# Design review: a minibinder against an Acidobacteriota STAS domain protein

The target is a STAS domain-containing protein from an Acidobacteriota bacterium.

Target sequence: MGKSRRIMQKVRTPVLIQRLPARFNAGQVRAIMQELQPFLKADRPRVVFDLSQVEEMDAASVDMLLQCMSDASKRDGDVKLVSPSVRAMVILELTQLDRLFEIFESPEEASASFGGPFTASQTEDLLLGLPSASLGHLEAEQA

Starting binder: SNARKAEEKFKEFKRIAFALYLSLMKKALQGKVSEEEVVKEFSKLKKKIEDDEILGGDTKSFLKNIIDIMIFILKKVINFVKKLN

Predicted complex (target, then binder):
């Protein structure tokens, strides 16, 4: 009968790395949130937003970031930011959102910061964009 | 030079906006400011930015956009504090 005892699984939710568009504003938010919903509803979602291309943000895009953080936190996950452009960083600093979100210089650093030291080092969970639950189908391709 | 003056003016407005934001945030957390007062105070700053003769239009738009985000966040804080009371 194989192994009948419960196996302690070290399966971790994959790190989702989402690059945000240059015009990250109300016109884009709904579509981005729709794509994120399945992942945000998983256990312990681990989300990284890449802000390197972001040149514009408005109240709707900030609301999206806050809503994502709230949704992730309800499921013991987190949202981290990576590589803010100069303009994005000014916005984050002046609004003090840099106190709410951890900000990293690279996707690799953000991914490594999830989980405890052992889990993170073992993880290669790092998943440098690879294995979100639907990633292969989602969109390695789309752009 | 003109570029240096514009950069210094930009830094000046950033500092003024940040100080006003922190002041209003403190009041919002204490339940001591309304959405109307927040909008009124930032409208005064937006007018100073609009009337500035050194900044280019793109920089003015950027500062005003940041102010709009600040207003949005302060409104959320004010409403959250109201629900606690």
């Amino acid at each position: 009968m194989g192994k009948s005892r419960r196996i302690m699984q070290k399966v971790r939710t994959p790190v989702l790395i989402q690059r945000l568009p240059a015009r990250f504003n109300a016109g884009q938010v709904r579509a981005i949130m729709q794509e994120l919903q399945p992942f945000l509803k998983a256990d312990r979602p681990r989300v990284v937003f890449d802000l390197s291309q972001v040149e514009e943000m408005d109240a709707a895009s900030v609301d999206m970031l806050l809503q994502c953080m709230s949704d992730a936190s309800k499921r013991d996950g987190d949202v981290k930011l990576v590589s803010p452009s100069v303009r994005a960083m000014v916005i984050l600093e002046l609004t003090q959102l840099d106190r709410l979100f951890e900000i990293f210089e690279s996707p690799e650093e953000a991914s490594a910061s999830f989980g405890g030291p052992f889990t993170a080092s073992q993880t290669e969970d790092l998943l440098l964009g690879l294995p979100s639950a639907s990633l292969g189908h989602l969109e390695a391709e789309q752009a | 030079s003109n570029a240096r003056k514009a950069e210094e003016k930009f830094k000046e407005f950033k500092r003024i906006a940040f100080a006003l934001y922190l002041s209003l945030m403190k009041k919002a957390l204490q339940g001591k400011v309304s959405e109307e007062e927040v909008v009124k105070e930032f409208s005064k700053l937006k007018k100073k930015i609009e009337d500035d003769e050194i900044l280019g239009g793109d920089t003015k738009s950027f500062l005003k956009n940041i102010i709009d985000i600040m207003i949005f966040i302060l409104k959320k804080v004010i409403n959250f504090v109201k629900k606690l009371n």

Every structure and binding outcome here is a computational prediction, not an experimental measurement.

## Round 1: F62Y

F62Y is predicted to weaken binding greatly, so the starting design stays as the parent. Binder Phe62, on helix 3, lies against target Arg87, Val90 and Ile91. Tyrosine keeps these contacts and adds a hydrogen bond to the Arg87 backbone. The contacts do not explain the loss, though burying a hydroxyl may cost more than the bond repays.

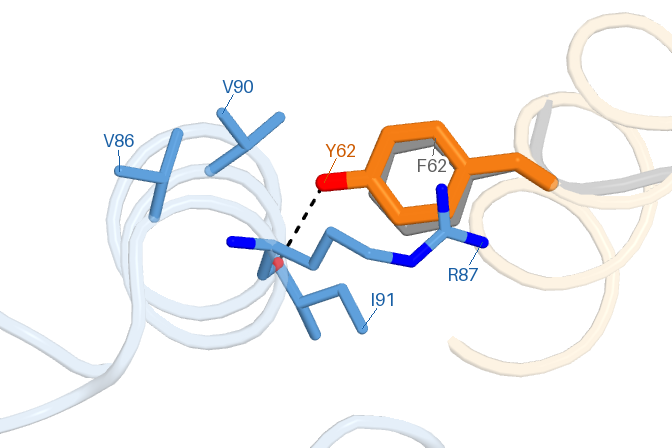
F62Y beside target Arg87, Val90 and Ile91, with the old side chain gray, the new one orange and target residues blue. Only one of the repeated predictions is pictured each time, with dashes for its possible hydrogen bonds; the discussion ignores those that don't recur across predictions.

## Round 2: D58Q

Against the parent, D58Q is predicted to give a far poorer binder. The binder's Asp58, on helix 3, forms a salt bridge with target Arg87, whereas neutral glutamine finds no lasting partner. The negative charge probably matters, and aspartate stays.

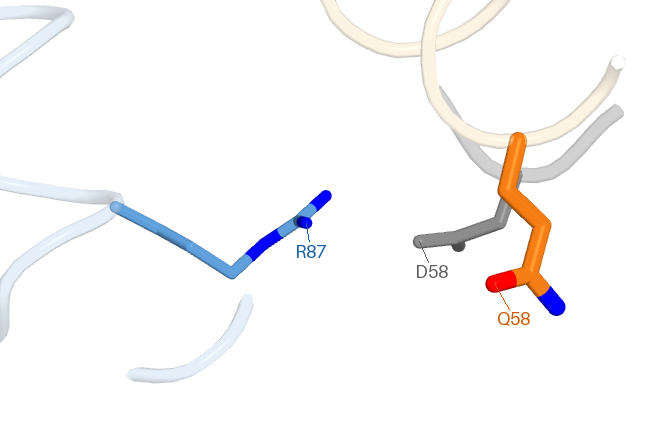
D58Q beside target Arg87.

## Round 3: I73F+K76I

Versus the parent, I73F+K76I is expected to be much the weaker binder and is dropped. On helix 3, Ile73 rests against target Val62, Thr95 and Leu97, while Lys76 pairs with target Asp63. The variant cannot be placed reliably. Crowding by the ring and loss of the charge pair are both plausible causes.

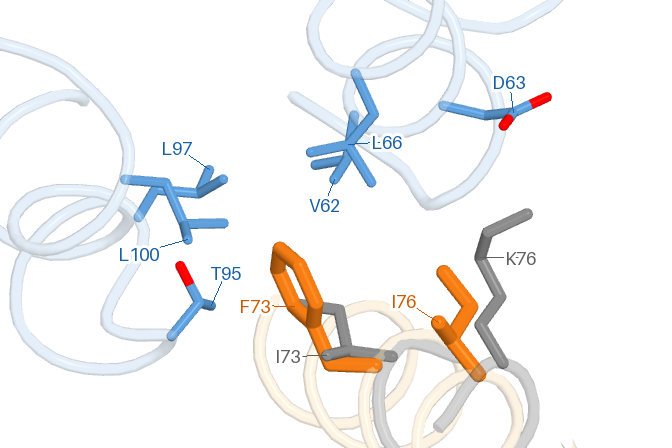
I73F+K76I with target Val62, Asp63, Thr95 and Leu97.

## Round 4: F18L+I69Q

F18L+I69Q sharply weakens predicted binding, and the parent stands. Phe18, on helix 1, covers target Leu94 and Gln96; Ile69, on helix 3, meets the target's Asp58, Val62 and Thr95. No dependable pose emerges for the variant. Removing the ring or burying a polar amide could each be responsible.

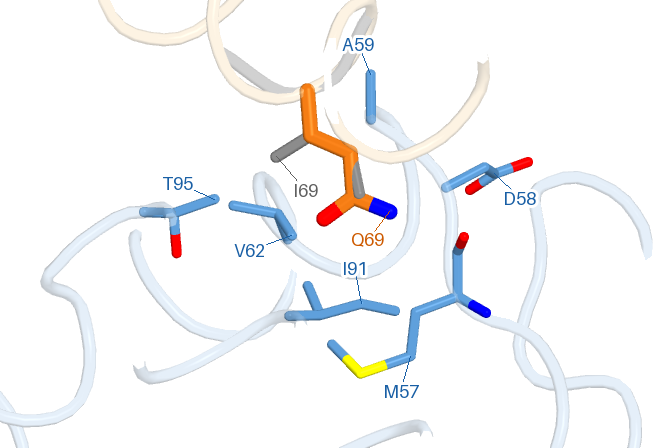
I69Q near target Asp58, Val62 and Thr95, with the variant laid onto the parent's pose.

## Round 5: Y21N

Against the parent, Y21N is predicted to give a better binder, which becomes the new parent. Tyr21, on helix 1, leans on target Thr95 and hydrogen-bonds to its backbone. Asn21 only grazes target Leu94 and Gln96, and binder Phe18 loses its contact with that glutamine. These losses do not explain the gain; perhaps the smaller side chain lets the helices settle more comfortably.

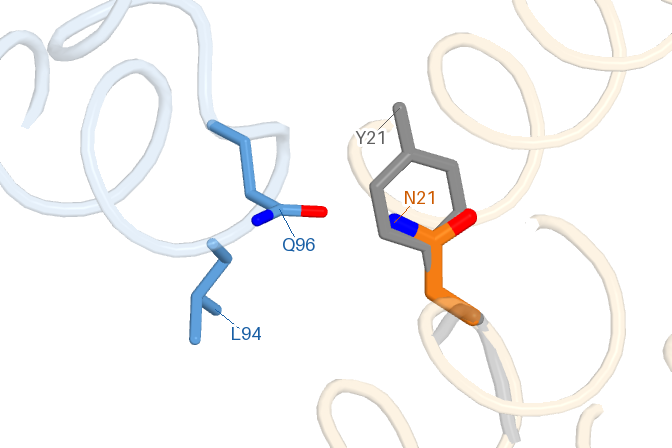
Y21N near target Leu94 and Gln96, with the old binder laid onto the new pose.

## Round 6: K14E+F62W

Versus the parent, K14E+F62W is expected to be the weaker binder and is set aside. Position 14, on helix 1, touches target Leu94 with either charge. Trp62 keeps target Arg87 and Ile91 but loses Val90, and binder Asp58 loses its salt bridge. The larger ring may disturb this patch, although the charge reversal could also contribute.

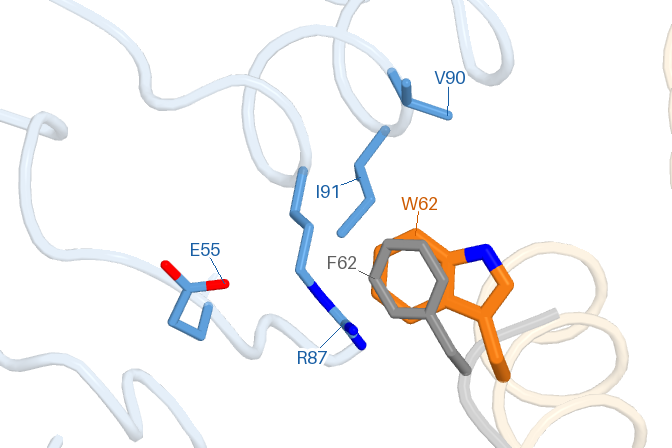
F62W with target Glu55, Arg87, Val90 and Ile91.

## Round 7: I66V+I69L

The computed effect of I66V+I69L is to weaken binding, so both helix 3 isoleucines stay. Val66 still reaches target Leu94 but no longer Ile91. Leu69 holds target Asp58 and Val62 but gives up Thr95. Binder Phe72 and Ile73 pick up target Val62 and Thr95 respectively, apparently without compensating. Shape seems to matter here as well as hydrophobicity.

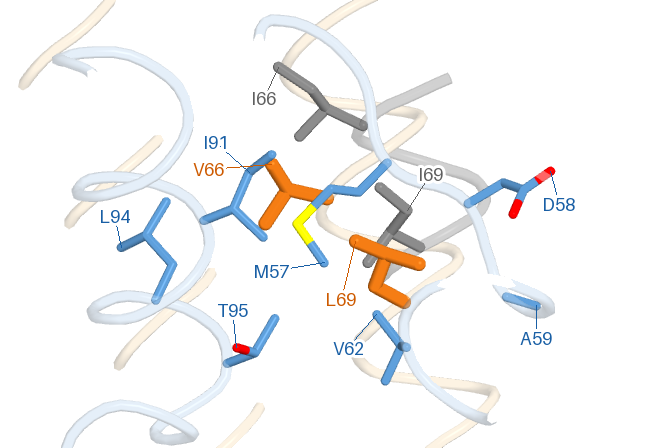
I66V+I69L with target Val62, Ile91, Leu94 and Thr95.

## Round 8: F18I+F62V

Against the parent, F18I+F62V is predicted to give a far poorer binder and is discarded. Smaller, branched side chains replace the rings that cover target Leu94 and the target's Arg87, Val90 and Ile91 patch. The variant's placement is uncertain. Lost packing is a likely cause, but neither change is tested alone.

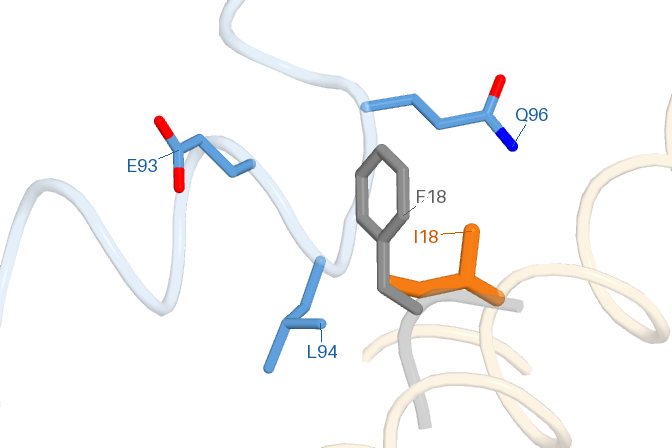
F18I beside target Glu93, Leu94 and Gln96.

## Round 9: V77A

Versus the parent, V77A is expected to bind about equally well and is not adopted. Neither valine nor alanine at this helix 3 position makes a persistent target contact, so trimming it probably removes nothing the interface uses.

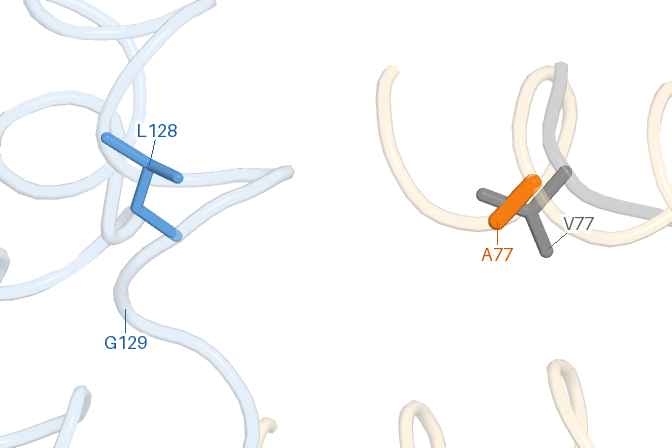
V77A with target Leu128 and Gly129.

## Round 10: F10Y+V77Y

F10Y+V77Y strengthens predicted binding, and both changes join Y21N in the parent. Neither original residue engages the target steadily. Tyr77 now reaches target Leu130, Tyr10 on helix 1 brushes target Val90, and binder Phe18 regains target Gln96. A large ring spanning the gap to Leu130 is an appealing explanation, but the gain belongs to the pair.

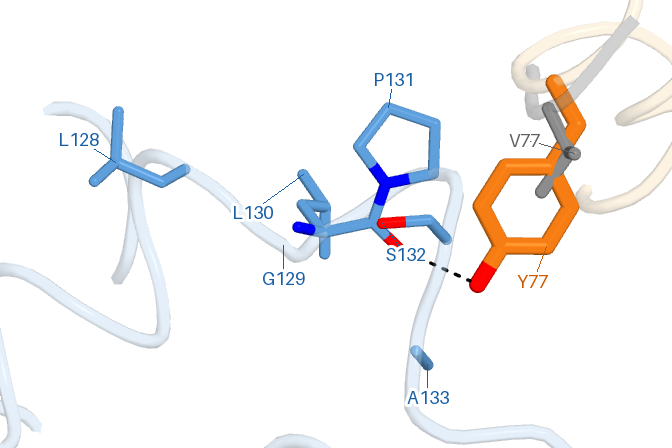
V77Y beside the target stretch from Leu128 to Ala133.

## Round 11: M70T

Against the parent, M70T is predicted to leave binding about the same, and methionine stays. Met70, on helix 3, sits against target Leu94, while threonine only skims Leu94 and Thr95. Binder Asn21 gains a hydrogen bond to the target's Leu94 backbone, and binder Ile69 reaches target Met57, possibly offsetting the lost packing.

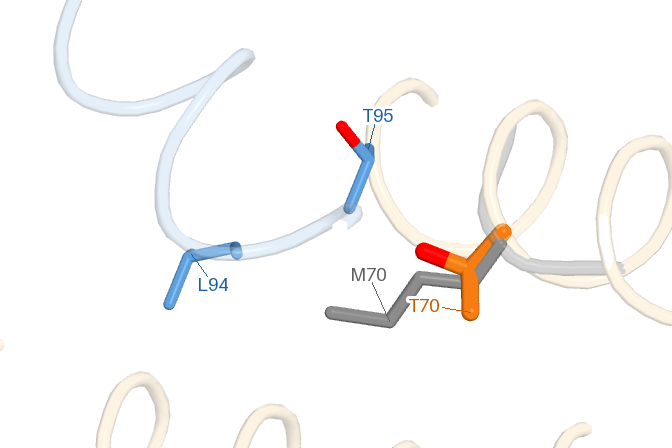
M70T near target Leu94 and Thr95, with the old binder laid onto the new pose.

## Round 12: L22H

Versus the parent, L22H is modelled as a roughly equal binder and is not kept. Leu22, on helix 1, makes only glancing contact with target Leu138, as histidine does with target Gln96. The position appears peripheral enough to accept a polar ring.

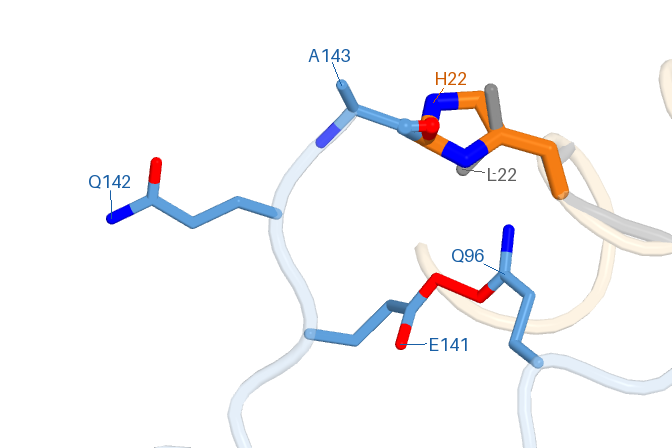
L22H with target Gln96 and Glu141 to Ala143, with the old binder laid onto the new pose.

## Round 13: F62D

F62D is computed to weaken binding severely, so phenylalanine stays. Asp62 forms a salt bridge with target Arg87 but gives up the ring's packing against Arg87, Val90 and Ile91. The binder shifts: its Asp58 loses the original bridge, its Phe18 leaves target Gln96, and its Lys76 leaves target Leu66. A charge pair seems a poor substitute for covering this hydrophobic patch.

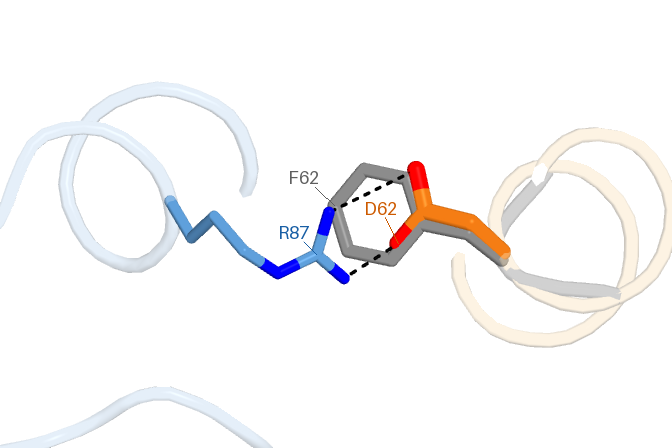
F62D beside target Arg87, with the old binder laid onto the new pose.

## Round 14: F62P+I66L

Against the parent, F62P+I66L is predicted to give a much poorer binder and is dropped. Binder Phe62 and Ile66 together cover target Arg87, Val90, Ile91 and Leu94; the variant has no trustworthy pose. Proline removes the ring and probably distorts helix 3, while leucine's share is unknown.

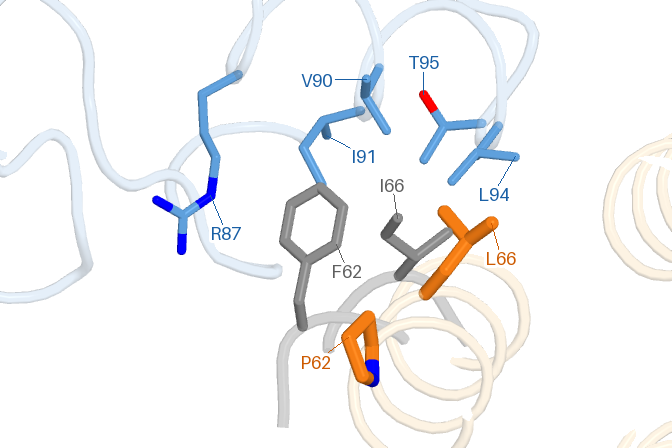
F62P+I66L with target Arg87, Val90, Ile91 and Leu94.

## Round 15: K14H+Y77F

Versus the parent, K14H+Y77F is expected to be far weaker and is not carried forward. His14 preserves lysine's contact with target Leu94, but Phe77 does not hold target Leu130. The binder moves, and its Asp58 parts from target Arg87. The tyrosine hydroxyl may help position the ring, or Lys14 may matter indirectly: the same bridge breaks in round 6, which also replaces it.

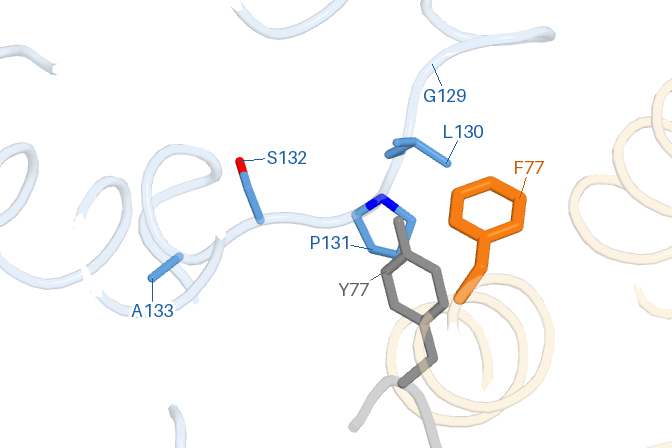
Y77F beside the target stretch from Gly129 to Ala133.

## Round 16: F80I

F80I leaves predicted binding essentially as it is, and the parent is retained. Neither side chain at this helix 3 position stays in contact with the target, which probably explains the tolerance.

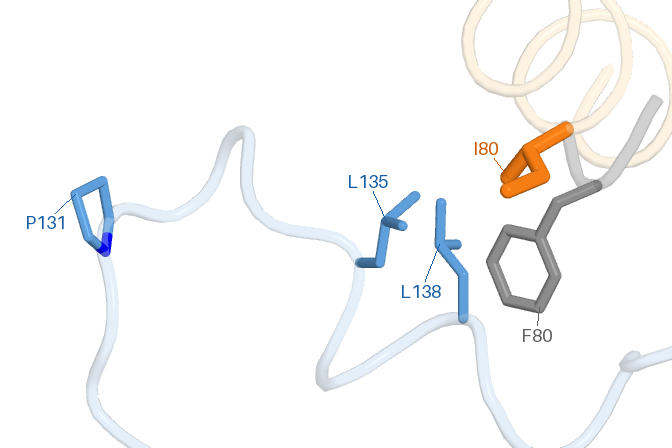
F80I with target Pro131, Leu135 and Leu138.

## The final design and what the target wants

The best design is Y21N+F10Y+V77Y, predicted to bind far better than the start, with a confidently modelled interface.

Final binder: SNARKAEEKYKEFKRIAFALNLSLMKKALQGKVSEEEVVKEFSKLKKKIEDDEILGGDTKSFLKNIIDIMIFILKKYINFVKKLN

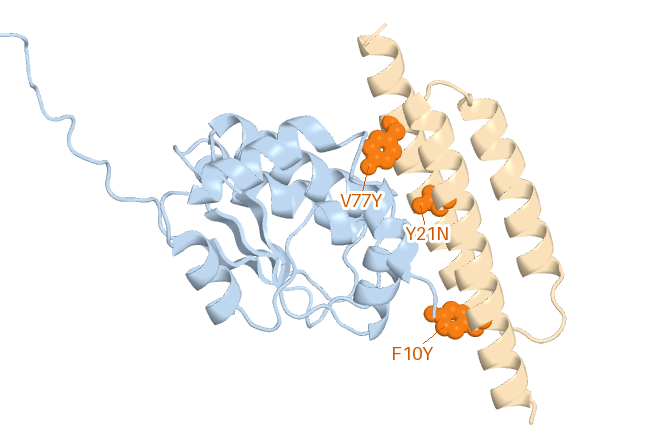
The final complex, with the target pale blue, the binder pale orange and the side chains changed from the start as orange spheres.

The predictions favor a closely fitted hydrophobic face on binder helix 3. Phe62 covers target Arg87, Val90 and Ile91, and every variant replacing it fares worse. Isoleucines at 66, 69 and 73 fit the target surface around Val62, Ile91, Leu94 and Leu97, while Phe18 adds a ring from helix 1, though the evidence for these comes from paired changes.

Around this core, they favor an acid at binder position 58 for target Arg87 and, less certainly, a base at 76 for target Asp63. Binder Asn65 hydrogen-bonds to the target's Met57 backbone, and binder Phe72 meets target Ala59 and Asp63; neither is varied. At the edges, the preference is for asparagine over tyrosine at 21, the Tyr10 and Tyr77 pair, and tentatively Lys14. Binder positions 22, 70 and 80 tolerate the changes tried.

The predictions argue against shrinking, enlarging or adding polarity to the core side chains at 18, 62, 66, 69 and 73, placing proline in helix 3, or giving up the salt bridge from binder Asp58 to target Arg87.